Q: One glutamate on a target helix has a run of residues from the binder's CDR2 loop gathered around it. What are the two proteins?

A: The target is a helix-turn-helix protein from Paraburkholderia megapolitana, possibly just one domain of it, and the binder is a 126-residue nanobody. All structures and binding changes here are computed, and none has been checked by measurement.

Q: Take this as the target sequence: MSYQELISKALKGRSVNSVAKILGIPQPSLDRYVKGTQIPNYDVAFRMAEEAGVPPGEAFKMLADEAKRRKEEGQKPSFSRCSK

And this as the starting nanobody, our first working design: DVQLVESGGGLVQAGGSLRVSCAASGRTISDFNTGWFRQAPGKEREFVAAIGWLTLRTYYADSVKGRFTISRDSAKNTVYLQMNSLKPEDTAVYYCAARERGPSSALTRPGYYTYWGQGTQVTVSS

Structure prediction before any mutation:
Amino acid sequence: MSYQELISKALKGRSVNSVAKILGIPQPSLDRYVKGTQIPNYDVAFRMAEEAGVPPGEAFKMLADEAKRRKEEGQKPSFSRCSK
Amino acid sequence: DVQLVESGGGLVQAGGSLRVSCAASGRTISDFNTGWFRQAPGKEREFVAAIGWLTLRTYYADSVKGRFTISRDSAKNTVYLQMNSLKPEDTAVYYCAARERGPSSALTRPGYYTYWGQGTQVTVSS
């Protein structure tokens, strides 16, 4: 399961505006997650996993894989960056 | 399949408190969105409260916000509804409902839920 598949399952064809209300986050934040310009933090990711019906272990793996993919492609989301 | 059994209903004075319980068996309640609905005579079943299967986010009808608290004890495989500051208009049969993992936007709709308990009567006297 990919990051984009998680996003798609959480949205289920609904508007970004309506899903942002459901998740309790600002619409611009969800828009960035959908466009892929930003990876959600763990709290938002758990809300997305709940909405999508995805087990939390699978959600963690998808986030880790996506962060790794972005680091390898020169994008900046990395959990190891925060260790400083 | 999961079976749901409500308990803890009864007669209580206005302003009093009561806790109803929903014991699950057959499956772990942690895999389910769960909710409480109520139905007064001659009225449609209405949403009271729900709790998300993963994040444990809670949802309440406006009529009960601040007075009712939904919670889950996974070790006892049970969902609770603590009802404080009870009013005569809270008089109803209270039903526990469950649906395997899914969107939280549907939690307020009775048709979303697959499994239902038999109900427990709560009566609030003046």

With each chain numbered sequentially, not by an antibody scheme, where do they meet?

A: The glutamate is the target's E50, which hydrogen-bonds with binder residues W53, L54 and T55. The binder's CDR3 lies alongside, reaching target residues including K12, R14, I22 and E51.

Q: In CDR2, L54 rests against the target's A49, E50 and P56, with a backbone hydrogen bond to E50. Is L54W predicted to leave binding intact?

A: No, it is predicted to impair binding. The mutant cannot be placed reliably on the target, perhaps because tryptophan's double ring is too bulky for this spot.

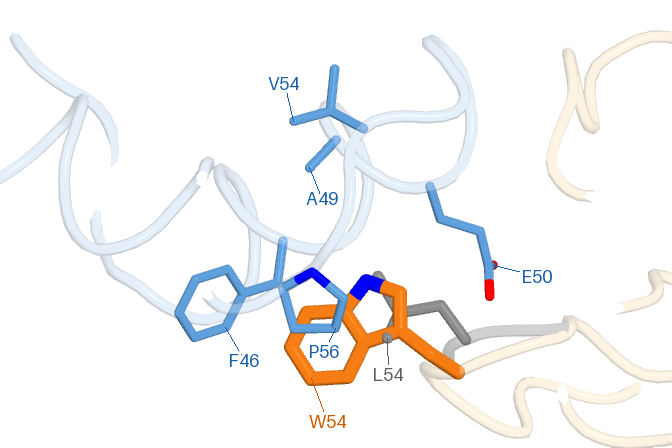
L54W near target residues F46, A49, E50 and P56, with the old side chain gray, the new one orange and the target's residues blue. Dashes in these pictures mark polar contacts in a single prediction; the description keeps to bonds found in a majority of the models.

Q: The binder's L56 only grazes target E50. Might the L56F mutant be expected to bind more poorly?

A: No, predicted binding is similar, and the working design stays. Phenylalanine also just skims E50, so its ring apparently finds little to engage.

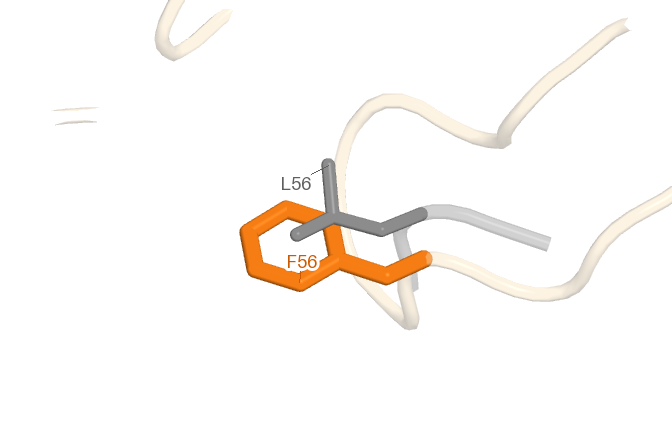
L56F, with no target residue near enough to draw.

Q: R57 in CDR2 hydrogen-bonds to the backbone of the target's I22 and L23, but sits near the like charge of target R47. Would R57M be predicted to bind less well than the working design?

A: Yes, weaker binding is predicted, and no dependable pose emerges. Methionine removes the charge but cannot donate those hydrogen bonds, which may matter more than any repulsion.

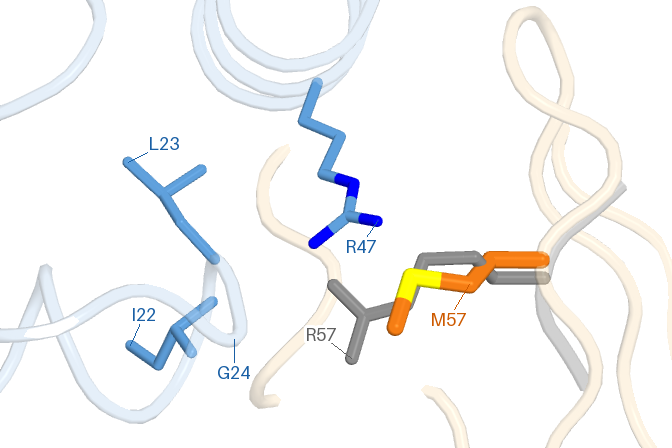
R57M beside target residues I22, L23, G24 and R47.

Q: Back at binder L54, which leans on the target's A49, E50 and P56, can you tell me whether L54S damages the interface?

A: Predicted binding holds about level, so leucine stays. Serine keeps its contact and backbone bond with E50 but gives up A49 and P56, and binder S105 loses touch with target I22. The contacts do not explain why these losses cost so little.

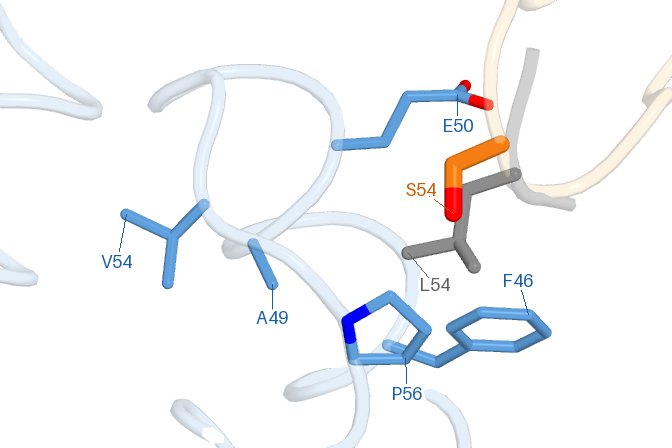
L54S among target residues F46, A49, E50 and P56.

Q: In CDR3, R101 lies against the target's G53. Is R101S predicted to leave binding intact?

A: No, binding is predicted to suffer, and the mutant's placement is uncertain. Serine is probably too short to reach the target loop that arginine's long chain touches.

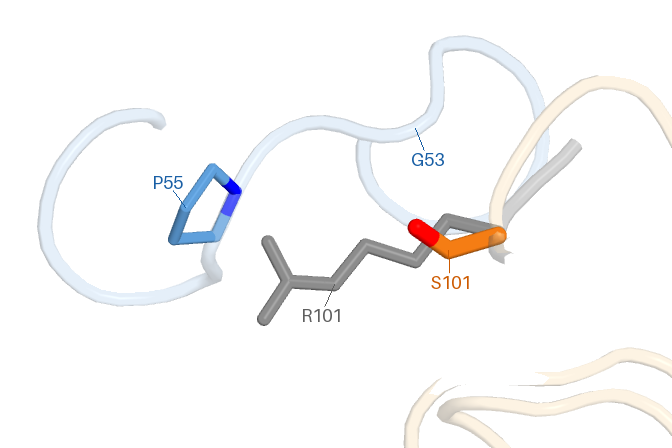
R101S near target residues G53 and P55.

Q: Might L56R, which puts a charge where the binder's leucine brushes target E50, be expected to bind more poorly?

A: No, modelled binding is much the same, and the swap is not kept. Arginine hardly meets E50 and forms no salt bridge. With an aromatic and a charged residue both tolerated, this position seems peripheral.

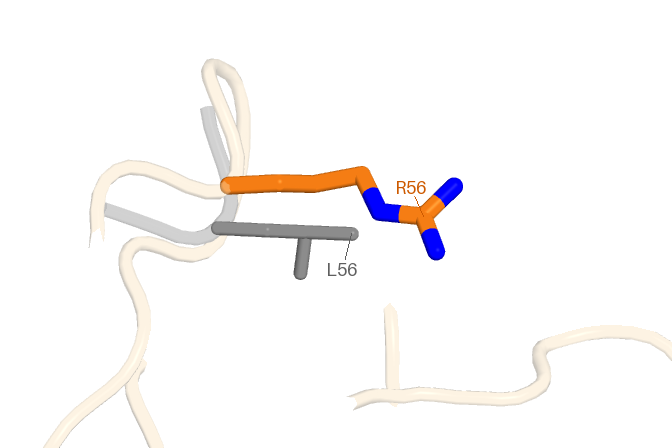
L56R, with no target residue within drawing range.

Q: The binder's W53 covers the target's E50, G53 and P56, and it exchanges hydrogen bonds with E50 through both backbones. Would W53R be predicted to bind less well?

A: Yes, a loss is predicted, with no trustworthy pose. Arginine might seem suited to a nearby glutamate, but a flexible, charged chain is probably a poor substitute for a broad ring over glycine and proline.

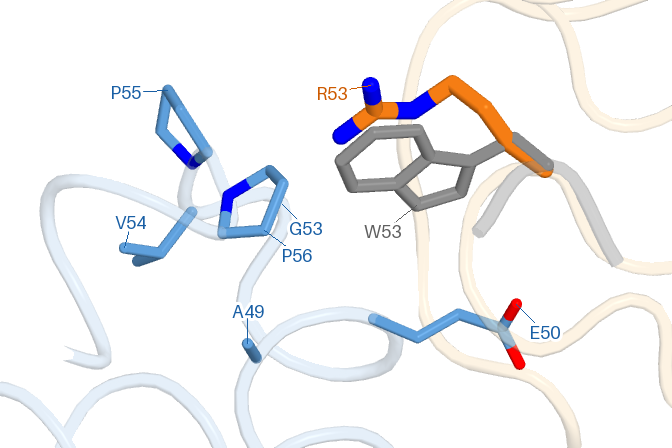
W53R laid onto the earlier design's pose, near target residues E50, G53 and P56.

Q: Does the opposite charge, W53E, damage the interface where that ring meets the target's E50, G53 and P56?

A: Yes, predicted binding suffers, and the pose is again unresolved. Glutamate could repel E50, but since both charges fare worse, the missing ring is the likelier shared cause.

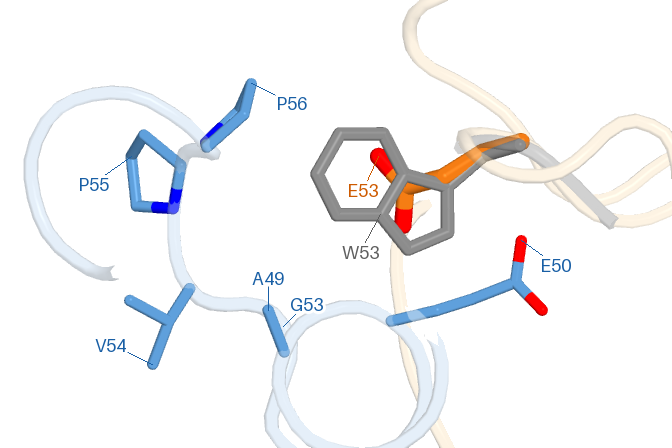
W53E laid onto the earlier design's pose, near target residues E50, G53 and P56.

Q: Is L54N predicted to leave binding intact, given the binder leucine's contacts with the target's A49, E50 and P56?

A: No, it is predicted to weaken binding, and no clear docking results. Asparagine is roughly leucine's size and may push a polar amide against a largely nonpolar patch, something the smaller serine could avoid.

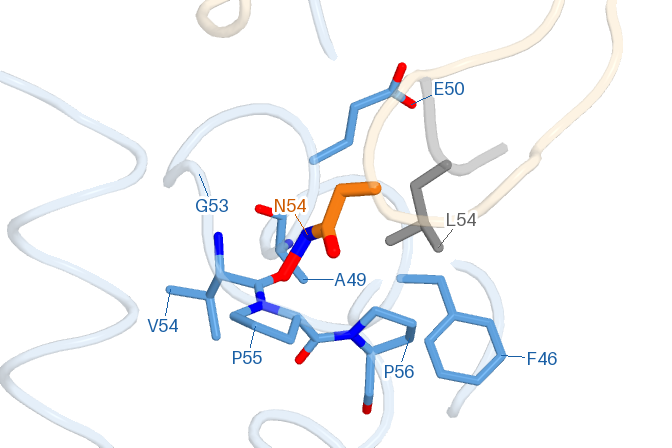
L54N beside target residues F46, A49, E50 and P56.

Q: Might L54I, with a differently branched side chain facing the target's A49, E50 and P56, be expected to bind more poorly?

A: No, it is expected to bind better, and it becomes the working design. Isoleucine keeps leucine's contacts and the backbone bond to E50, and also reaches target F46. Its shape plausibly fits the patch more closely, without tryptophan's bulk or asparagine's polarity.

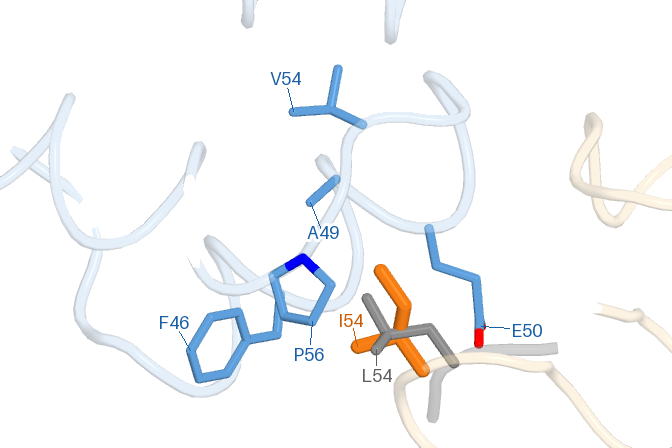
L54I among target residues F46, A49, E50 and P56.

Q: In CDR3, S104 hydrogen-bonds to the target's E51 through both its backbone and its side chain. Would S104P be predicted to bind less well than the new working design?

A: Yes, weaker binding is predicted. Proline touches the target's E50 and E51 but makes neither bond, and binder R57 loses its contact with target R47. Proline has no backbone NH to donate and restricts the loop's shape, either of which could be responsible.

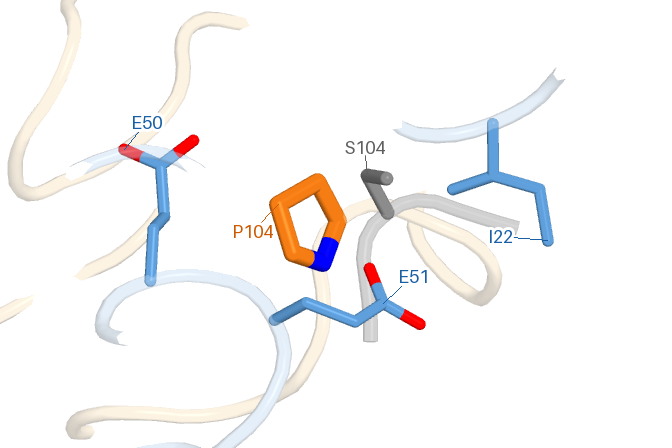
S104P near target residues I22, E50 and E51.

Q: In the working design, P103 makes only glancing contact with the target's K12 and E51. Can you tell me whether P103Y damages the interface?

A: Yes, predicted binding declines. Yet tyrosine lies against the target's K12, R14 and E51, so more contact need not mean a better design. Proline's rigidity may be helping to shape CDR3.

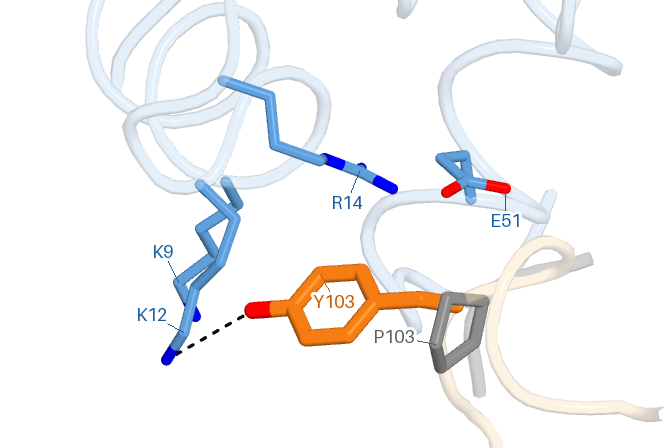
P103Y beside target residues K9, K12, R14 and E51.

Q: Is S104Y predicted to leave binding intact, when it replaces the binder serine whose hydroxyl and backbone both bond to target E51?

A: Yes, and it is predicted to improve it, so the working design now carries L54I+S104Y. Tyrosine retains only the backbone bond to E51, and binder R57 loses its bond to target L23. The contacts do not account for the gain, though they suggest that serine's side-chain bond is dispensable.

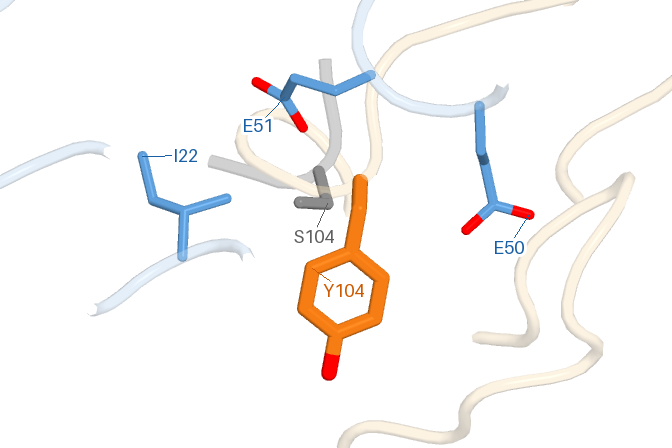
S104Y near target residues I22, E50 and E51.

Q: The binder's S105 now hydrogen-bonds to the target's R14 and E51, adds a backbone bond to E51, and touches I22. Might S105A be expected to bind more poorly?

A: Yes, poorer binding is expected. Alanine keeps the I22 contact and the backbone bond, and binder W53 gains a bond to the backbone of target E50. The hydroxyl's links to R14 and E51 disappear, which probably explains the decline.

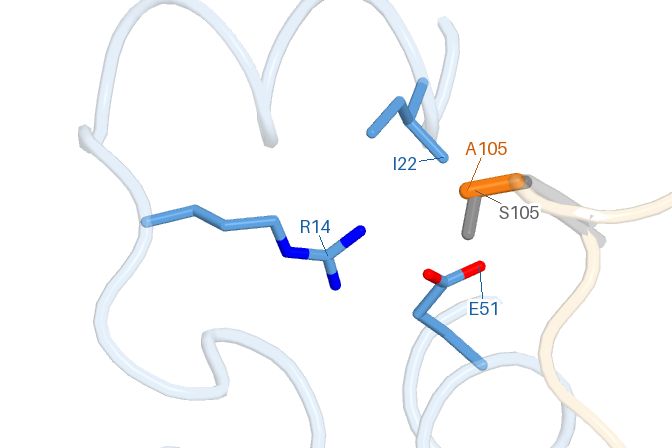
S105A among target residues R14, I22 and E51.

Q: Would weaker binding be predicted for S105N, which keeps a polar group where the binder's serine bridges the target's R14 and E51?

A: Yes, much weaker binding is predicted, and the mutant has no reliable placement. Taken with alanine, this suggests that the site needs a hydrogen-bonding group as compact as serine's.

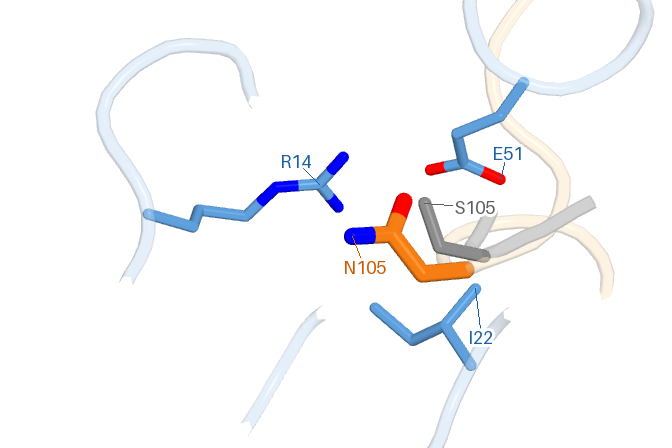
S105N laid onto the earlier design's pose, near target residues R14, I22 and E51.

Q: Binder R57 currently bonds to the backbone of target I22 and rests against target R47. Does R57K damage the interface?

A: Yes, predicted binding suffers badly, with no convincing pose. Lysine keeps the positive charge, so charge alone seems insufficient. Like methionine, it lacks arginine's flat guanidinium group, which can donate hydrogen bonds while lying against another arginine.

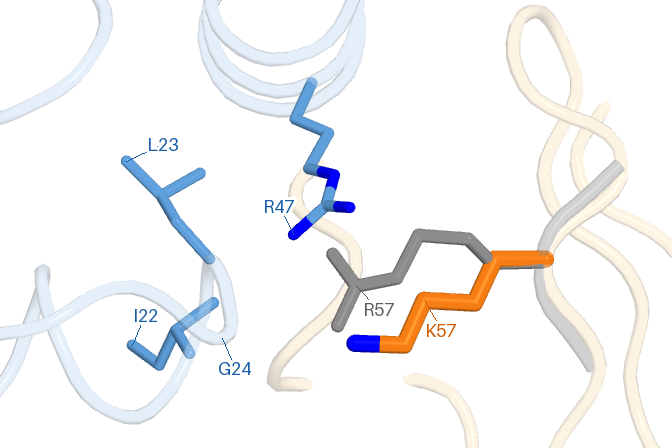
R57K beside target residues I22, L23, G24 and R47.

Q: Y112 in CDR3 makes no lasting contact with the target. Is Y112S predicted to leave binding intact?

A: Yes, and predicted binding improves, making L54I+S104Y+Y112S the working design. Serine has no steady target contact either, but binder R101 now settles against target P55. The effect is presumably indirect, perhaps a shift in how CDR3 sits.

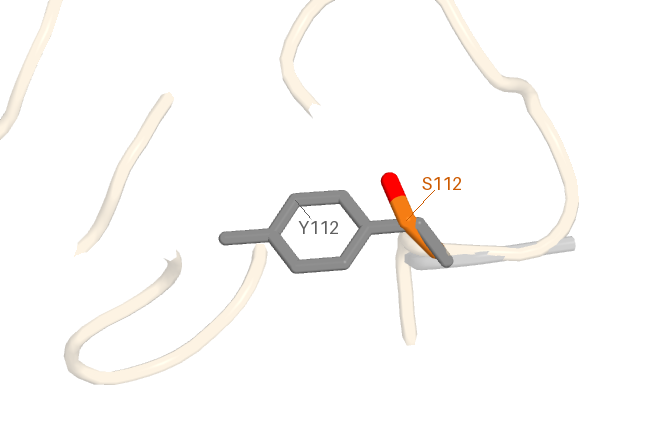
Y112S, with no target residue close enough to show.

Q: Binder Y104 holds target E51 through a backbone hydrogen bond. Might Y104R be expected to bind more poorly?

A: Yes, far poorer binding is expected. Arginine keeps that bond and adds one to the backbone of target I22. Binder W53 and R57 gain bonds to the backbones of target E50 and L23 respectively, and binder P103 meets target K12. However, binder R101 leaves target P55, and binder S105 leaves I22. These exchanges do not clearly explain so large a drop, though a positive charge near the target's lysines and arginines may be unwelcome.

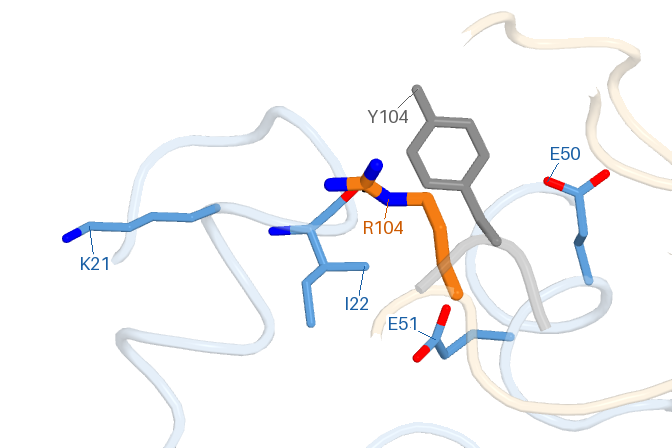
Y104R near target residues K21, I22, E50 and E51.

Q: Binder P103 now sits against target E51. Would P103I be predicted to bind less well than the working design?

A: Yes, a large loss is predicted, and the pose becomes uncertain. As with tyrosine, the swap removes proline's constraint on the backbone and adds bulk, and either could disturb the neighbouring residues' bonds to E51.

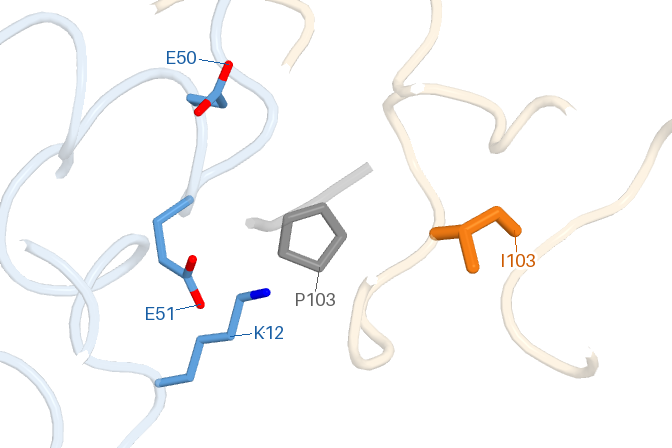
P103I laid onto the earlier design's pose, near target residues K12, E50 and E51.

Q: Which design comes out best overall?

A: It is L54I+S104Y+Y112S, which has a confidently modelled interface and is predicted to bind far better than the starting nanobody.

Its sequence is: DVQLVESGGGLVQAGGSLRVSCAASGRTISDFNTGWFRQAPGKEREFVAAIGWITLRTYYADSVKGRFTISRDSAKNTVYLQMNSLKPEDTAVYYCAARERGPYSALTRPGSYTYWGQGTQVTVSS

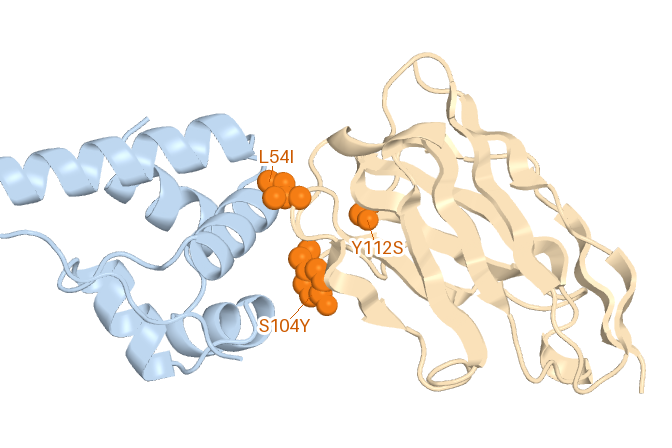
The whole final complex, with the target pale blue, the binder pale orange and the side chains that differ from the start as orange spheres.

Q: What does this target want from a binder?

A: The predictions favor a binder that grips the target's E50 and E51 with backbone hydrogen bonds and fits closely around them. In CDR2, that means W53's broad ring over the target's G53, V54 and P56, and a medium-sized nonpolar residue at binder position 54, best of all isoleucine, against the target's F46, A49 and P56. Binder T55 also bonds to E50, though no swap tests it. Binder position 57 favors arginine, which reaches the backbone of target I22.

In CDR3, the predictions favor the long R101 against target P55, proline at 103, tyrosine at 104, and a small hydroxyl at 105 linking the target's R14 and E51. Away from the contacts, serine is preferred to tyrosine at binder position 112, while 56 is tolerant.

On the binder, they argue against a charge at 53, tryptophan or asparagine at 54, methionine or lysine at 57, shortening 101, bulk at 103, proline or arginine at 104, and either removing or enlarging the polar group at 105.